# Substitutions in a minibinder against a viral sulfhydryl oxidase

A surface that mixes aromatic and aliphatic side chains with charged ones poses a chemical problem: a binder must shield nonpolar groups from water without leaving buried charges unpaired. Here that surface belongs to the ERV/ALR domain of the putative FAD-linked sulfhydryl oxidase 088R from Frog virus 3. All structures are computed, so every effect on binding is a prediction rather than a measurement.

Target sequence: GPFGPSGFGPSMWFTMHSGAAERAIRGGYLTENEKAAWESWLRNLWVCIPCESCRRHYMGIVNAVDFGSVNTGDKVFRLTVDIHNMVNARLNKPHVTLQKAICIY

Starting 92-residue minibinder: NEDDEGLTDSEKFRKKRTPESRRRFLRSFKRLLKKFKDIRDELEENGIDEDERNENGVLLPEFHSPIVDLIEFLEKFMEVEDITQEDLEAVN

In silico complex, binder last:
Amino acid sequence: GPFGPSGFGPSMWFTMHSGAAERAIRGGYLTENEKAAWESWLRNLWVCIPCESCRRHYMGIVNAVDFGSVNTGDKVFRLTVDIHNMVNARLNKPHVTLQKAICIY
Amino acid sequence: NEDDEGLTDSEKFRKKRTPESRRRFLRSFKRLLKKFKDIRDELEENGIDEDERNENGVLLPEFHSPIVDLIEFLEKFMEVEDITQEDLEAVN
């Protein structure tokens, strides 16, 4: 499937986090076009989540996000880590600190 | 790590990331985009039955629509991030 051992969940998370890191390095403020881009990516990511209740949980998280305030690469990166940790908490996976995430990605 | 004390996230990334970090990202991005396109193409070739579900229990139209949106979005992301097709072809 699209998520899990045979899916592309880990590659999706890696691409998202690494892309945010690439944007963070460039600095500056996100344009409105960039903000829309990141919002749309995150709102459609549910398609990669195999478990129905996990998809509903994910959408609940995303629907609560104030995307308007996410206007720098640093904020995008932090948001992606926060969302990932909320997803992992439901799956009984370890919390990843921001410091560790920066080292990974 | 004391060396990282007081640094912004951006400063930490600049310290830790390398040109190879960008190549890893581009490689992953390329593979992900291709995977979504392959999924879209397979669904469209086989037909999208309104009552059929994928392996994860999602109705095919409800699965297809966000896949199409993700593809369009990743291609827009390339434009925004100044990632060219040449950049993607240069990584393996």

Each trial modifies the reference, the best design so far. Target residues are labelled as such; all others are the binder's.

## Trial 1

With asparagine in place of Arg17, isoleucine in place of Leu32 and glutamine in place of Leu70, predicted binding is weaker. Loop position 17 loses its salt bridge to target Glu22, position 32 trades target Phe8 for Ser11, and position 70 leaves target Trp41. Any of these could contribute.

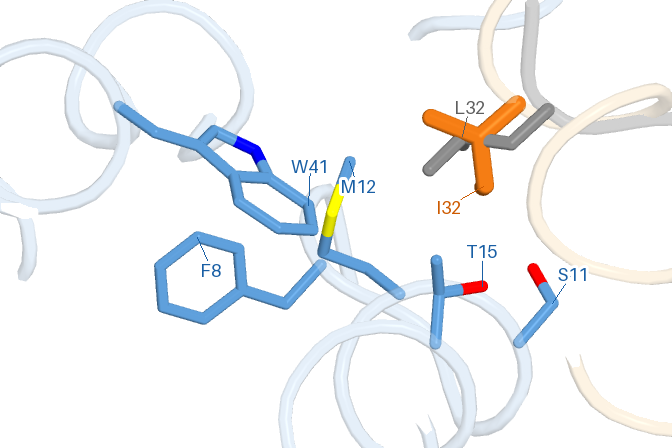
Isoleucine (orange) in place of Leu32 (gray), with target Phe8, Met12 and Thr15 (blue). Dashes in these pictures mark polar contacts in a single prediction; some don't hold up in repeat predictions, and the text doesn't count them.

## Trial 2

Histidine in place of Arg17 with phenylalanine in place of Leu32 is computed to be unfavorable. The salt bridge to target Glu22 becomes a hydrogen bond, and position 32, in helix 2, again loses target Phe8 despite its larger side chain.

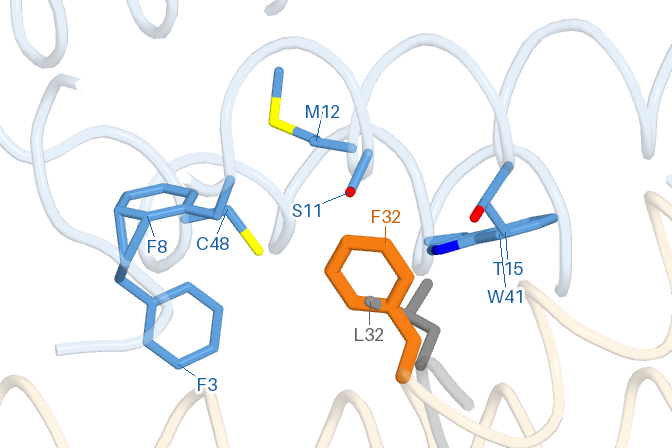
Phenylalanine in place of Leu32, near target Ser11, Met12 and Thr15.

## Trial 3

Leucine in place of Phe63, serine in place of Pro66 and glutamine in place of Phe77 leave predicted binding about the same. Within helix 3, leucine and serine both keep target Val47 covered. Glutamine gives up most packing against target Trp38 and Trp41, perhaps offset by serine's hydrogen bond to target Asn44.

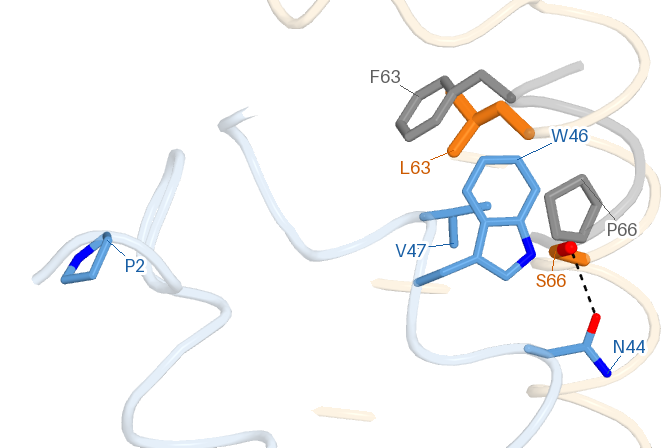
Serine in place of Pro66 and leucine in place of Phe63, near target Asn44 and Val47.

## Trial 4

Lysine in place of Arg22, tyrosine in place of Leu32, methionine in place of Phe36 and glutamine in place of Glu55 are together computed to be roughly neutral. Tyrosine reaches target Trp41 and Cys48, possibly compensating as position 22 loses its salt bridge to target Glu22 and position 36 leaves target Met12.

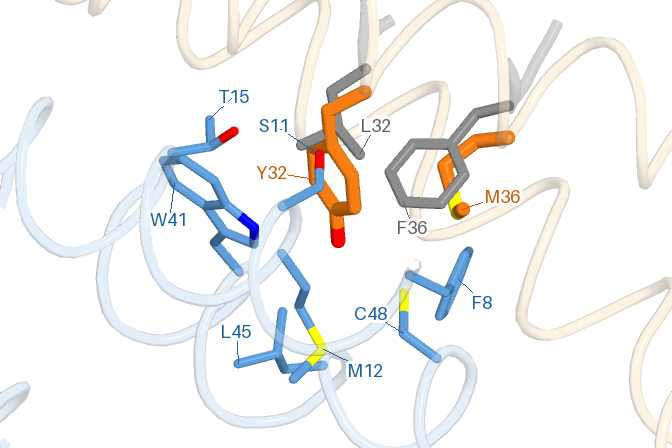
Tyrosine in place of Leu32 and methionine in place of Phe36, near target Trp41 and Cys48.

## Trial 5

Threonine in place of Asn54, aspartate in place of Asn56, serine in place of Pro61 and glycine in place of Val80 make little predicted difference. Aspartate forms a salt bridge with target Arg55, while glycine, lacking a side chain, surrenders contact with target Glu34.

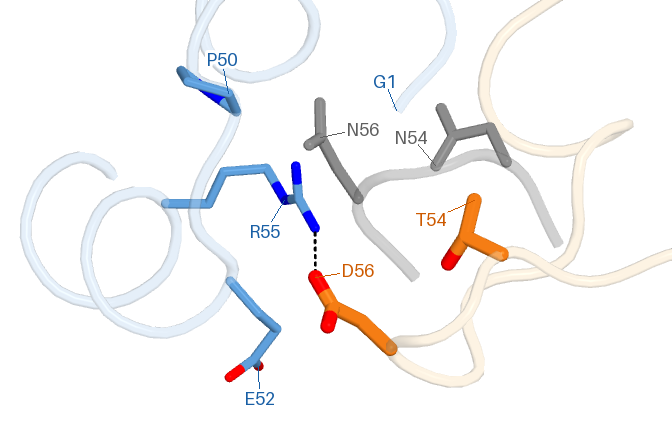
Aspartate in place of Asn56 and threonine in place of Asn54, near target Glu52 and Arg55, with the old binder overlaid on the new pose.

## Trial 6

With valine in place of Ser28 and serine in place of Glu81, the design is about as likely to bind, by the model. Valine cannot keep the side-chain hydrogen bond to target Thr15 but still meets target Phe14. Position 81 sheds both attraction to target Arg26 and repulsion from target Glu34, which may cancel.

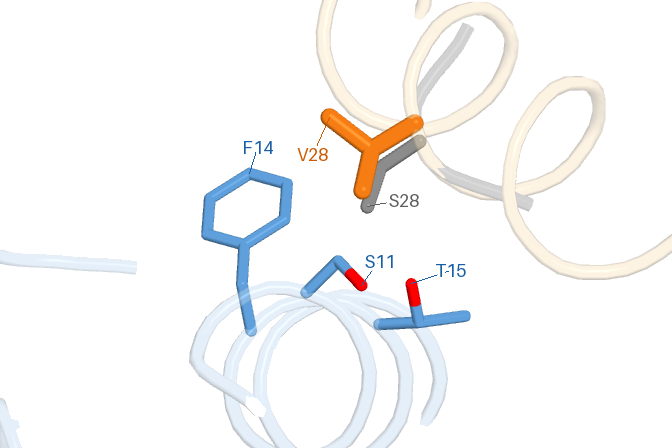
Valine in place of Ser28, near target Phe14 and Thr15.

## Trial 7

Lysine in place of Ser21, isoleucine in place of Val58, leucine in place of Glu81 and glutamate in place of Asp82 make predicted binding slightly stronger. Leucine rests against target Gly19 and Arg23, removing a negative charge near target Glu34, while Glu82 takes over the salt bridge to target Arg26. Lys21 hydrogen-bonds to the backbone of target Cys103, and Ile58 reaches target Arg55. All four are carried forward.

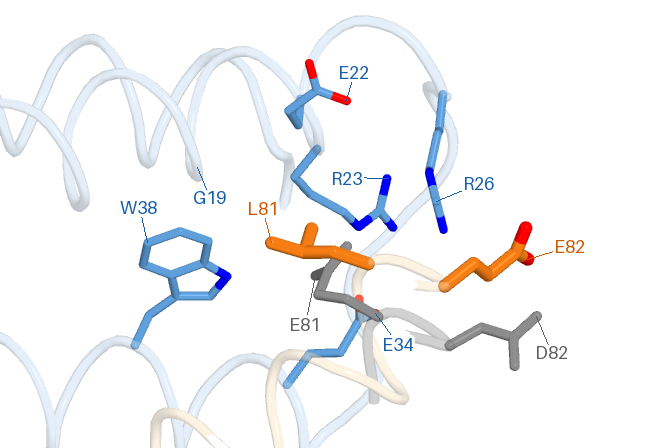
Leucine in place of Glu81 and glutamate in place of Asp82, near target Arg23, Arg26 and Glu34.

## Trial 8

A variant with valine in place of Lys16, methionine in place of Asn56 and glutamate in place of Leu81 is predicted to bind slightly worse. Valine shifts from target Cys103 to Ile102, and methionine preserves the loop's contacts. Glu81 again pairs with target Arg26 but approaches the like-charged target Glu34. Helix 2 also loses packing against target Phe8, so the cause is uncertain.

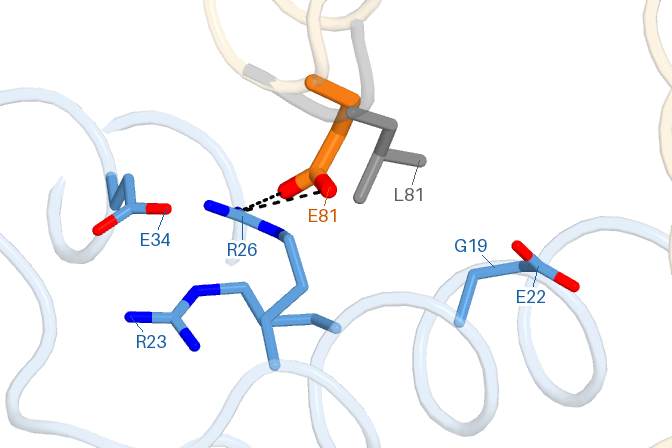
Glutamate in place of Leu81, near target Arg26 and Glu34.

## Trial 9

Arginine in place of Lys16 with lysine in place of Asp69 is computed to be favorable. Arginine, in helix 1, spans target Ile102 as well as Cys103, and lysine lies against target Asn44, which aspartate only grazes. Longer reach plausibly helps at either position. Both substitutions enter the reference.

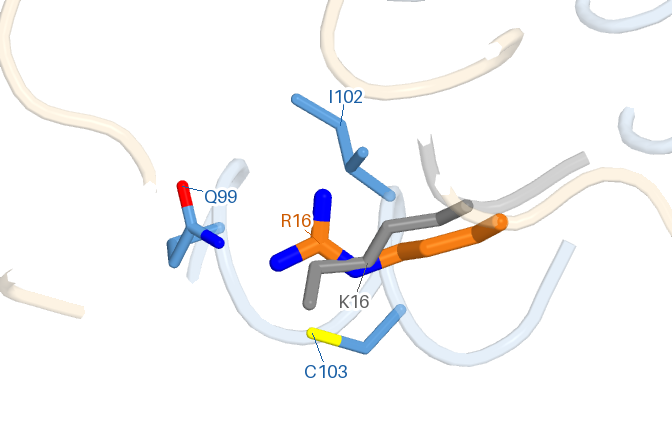
Arginine in place of Lys16, near target Ile102 and Cys103.

## Trial 10

With leucine in place of Phe13, alanine in place of Phe63, threonine in place of Leu70 and tyrosine in place of Phe73, predicted binding is slightly weaker. Leu13 retains most of the ring's contacts. Alanine withdraws from target Val47, threonine from target Trp41 and Leu45, and tyrosine from target Ala37 and Trp38, suggesting a cost from thinner packing along helix 3.

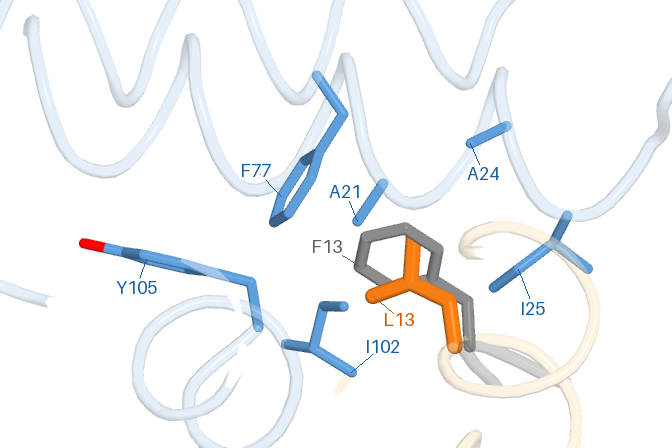
Leucine in place of Phe13, near target Ala21, Ile25 and Phe77.

## Trial 11

Tryptophan in place of Phe13, isoleucine in place of Arg24 and leucine in place of Asn56 make the design less likely to bind, by the model. Tryptophan adds a hydrogen bond to target Asp74, but neighboring Asp9, Ser10 and Lys12 lose contacts, perhaps through crowding. Ile24 keeps target Phe14, while position 56 loses its backbone hydrogen bond to target Arg55.

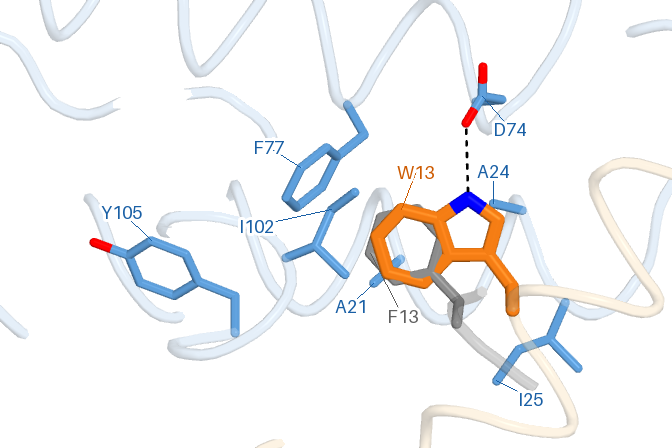
Tryptophan in place of Phe13, near target Ile25, Asp74 and Phe77.

## Trial 12

Given phenylalanine in place of Arg14 and tyrosine in place of Arg17, the design is predicted to bind worse. Phenylalanine cannot reproduce arginine's hydrogen bond to the backbone of target Ile25, and tyrosine offers target Glu22 a hydrogen bond without a complementary charge.

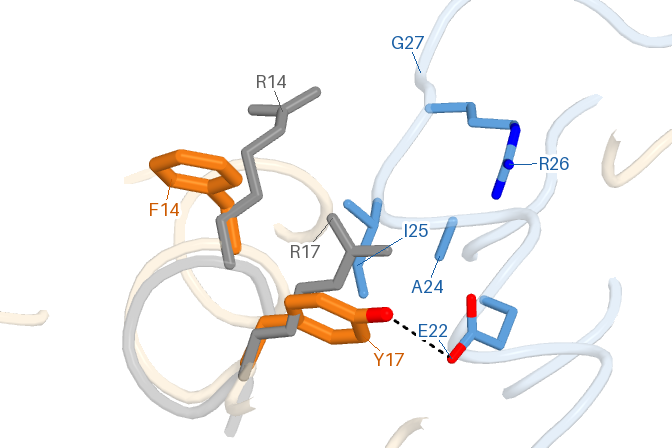
Tyrosine in place of Arg17 and phenylalanine in place of Arg14, near target Glu22 and Ile25.

## Trial 13

Tyrosine in place of Phe13, asparagine in place of Arg16, histidine in place of Phe25 and aspartate in place of Ile67 make predicted binding far weaker. Like tryptophan, tyrosine hydrogen-bonds to target Asp74. Asn16 keeps its partners, and His25 trades target Gly19 for Thr15. Aspartate abandons target Val47 and puts charge at a nonpolar position, a likely penalty, although the whole pose shifts and obscures individual effects.

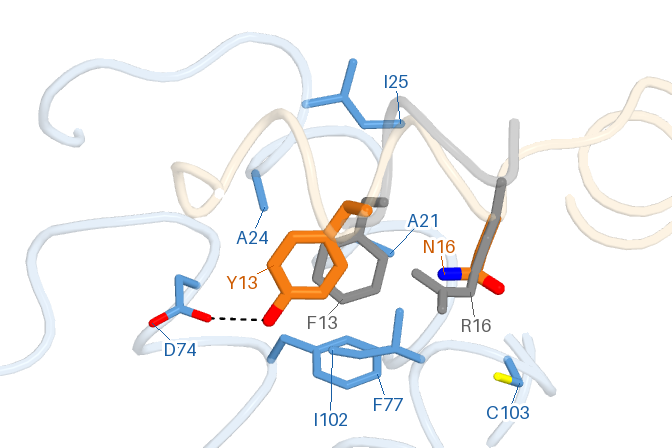
Tyrosine in place of Phe13 and asparagine in place of Arg16, near target Asp74 and Ile102.

## Trial 14

Isoleucine in place of Asp9 with aspartate in place of Asn56 is computed to be about neutral. Isoleucine relieves repulsion from target Asp74 and meets target Leu98 and Ile102, but forfeits the salt bridge to target Arg78, possibly an even exchange. Asp56 keeps the backbone hydrogen bond to target Arg55.

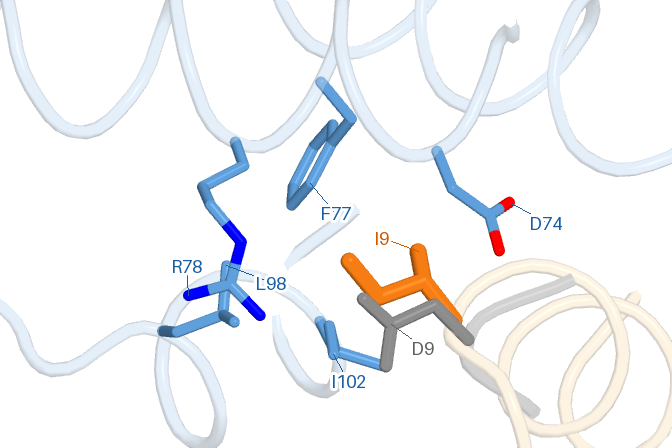
Isoleucine in place of Asp9, near target Asp74, Arg78 and Leu98.

## Trial 15

With glutamine in place of Arg14, phenylalanine in place of Arg17 and serine in place of Phe77, predicted binding hardly changes. Glutamine preserves the hydrogen bond to the backbone of target Ile25. Position 17 loses its salt bridge and position 77 its packing, so neither appears essential; the contacts do not explain this tolerance.

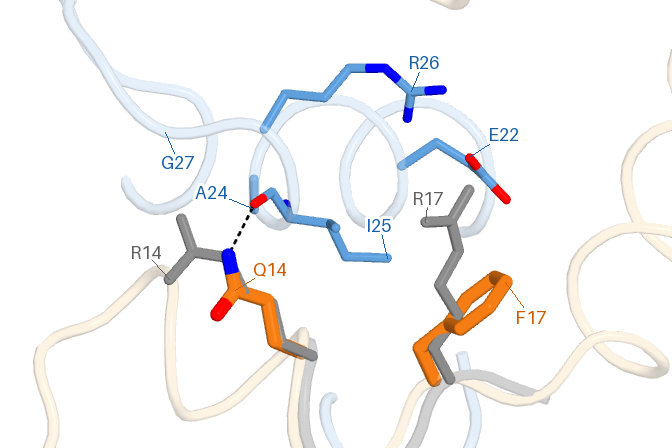
Glutamine in place of Arg14 and phenylalanine in place of Arg17, near target Glu22 and Ile25.

## Trial 16

Leucine in place of Phe13, aspartate in place of Asn56 and glutamate in place of Leu81 give a design predicted to bind about equally well. Leucine still occupies the nonpolar pocket around target Ile25 and Phe77, and Asp56 retains target Pro50. Glu81 takes the salt bridge to target Arg26 from Glu82, with no evident net penalty for approaching target Glu34.

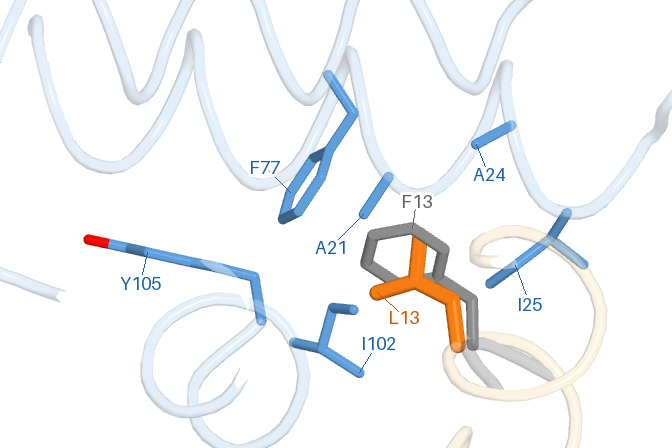
Leucine in place of Phe13, near target Ile25, Phe77 and Ile102.

## Trial 17

Aspartate in place of Ile58 with lysine in place of Phe73 is computed to be strongly unfavorable. Aspartate gains a salt bridge to target Arg55 but leaves target Trp46 and Val47. Lysine hydrogen-bonds to target Ser40 but leaves target Ala37 and Trp38. The new polar contacts apparently cannot repay the lost hydrophobic burial.

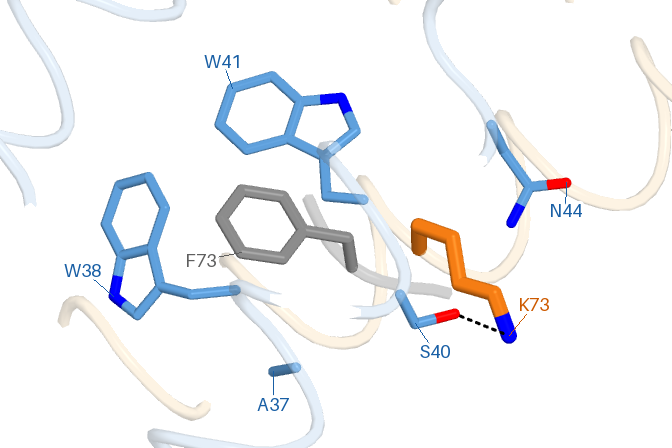
Lysine in place of Phe73, near target Trp38, Ser40 and Trp41.

## Trial 18

With isoleucine in place of Asp9, leucine in place of Phe13 and phenylalanine in place of Lys76, the design is predicted to bind slightly better. Ile9 and Leu13 share target Phe77 and Ile102. Phe76 lies across target Asn33, Glu34 and Ala37, where lysine makes only glancing contact. The first two substitutions also occur in neutral trials, which points to Phe76 without isolating it. All three are kept.

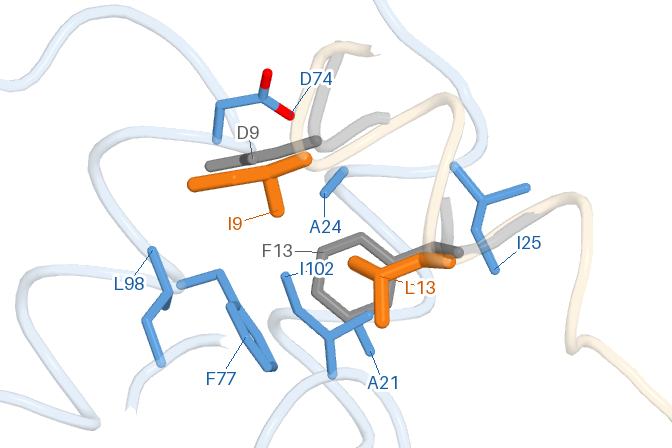
Leucine in place of Phe13 and isoleucine in place of Asp9, near target Phe77, Leu98 and Ile102.

## The final design and what the target wants

The best design combines trials 7, 9 and 18. It is predicted to bind far better than the start, with a confidently modelled interface.

Final sequence: NEDDEGLTISEKLRKRRTPEKRRRFLRSFKRLLKKFKDIRDELEENGIDEDERNENGILLPEFHSPIVKLIEFLEFFMEVLEITQEDLEAVN

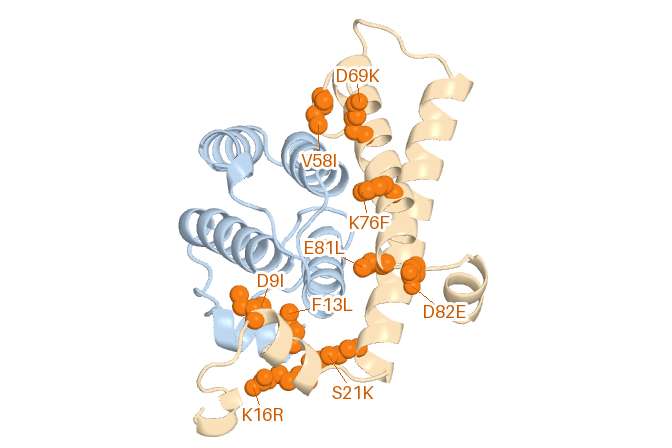
The final complex, with the target pale blue, the binder pale orange and substituted side chains as orange spheres.

The predictions favor hydrophobic coverage of the target helix running through Ala37, Trp41 and Val47, supplied by Ile58, Leu70, Phe73 and probably Phe76, with position 67 kept nonpolar. In helix 1, aliphatic side chains at 9 and 13 suit the patch around target Phe77 and Ile102, and position 14 appears to want a hydrogen-bond donor. Around these patches, the favored combinations place long basic side chains at 16, 21 and 69, leucine at 81, and glutamate at 82 beside target Arg26.

The predictions disfavor combinations with charge at 58, 67 or 73, polar side chains at 70, or rings larger than phenylalanine at 13. Because every trial combines substitutions, these preferences are inferences. The broadest is to avoid giving up hydrophobic packing near the target's tryptophans to introduce a charged group, even one that finds a partner.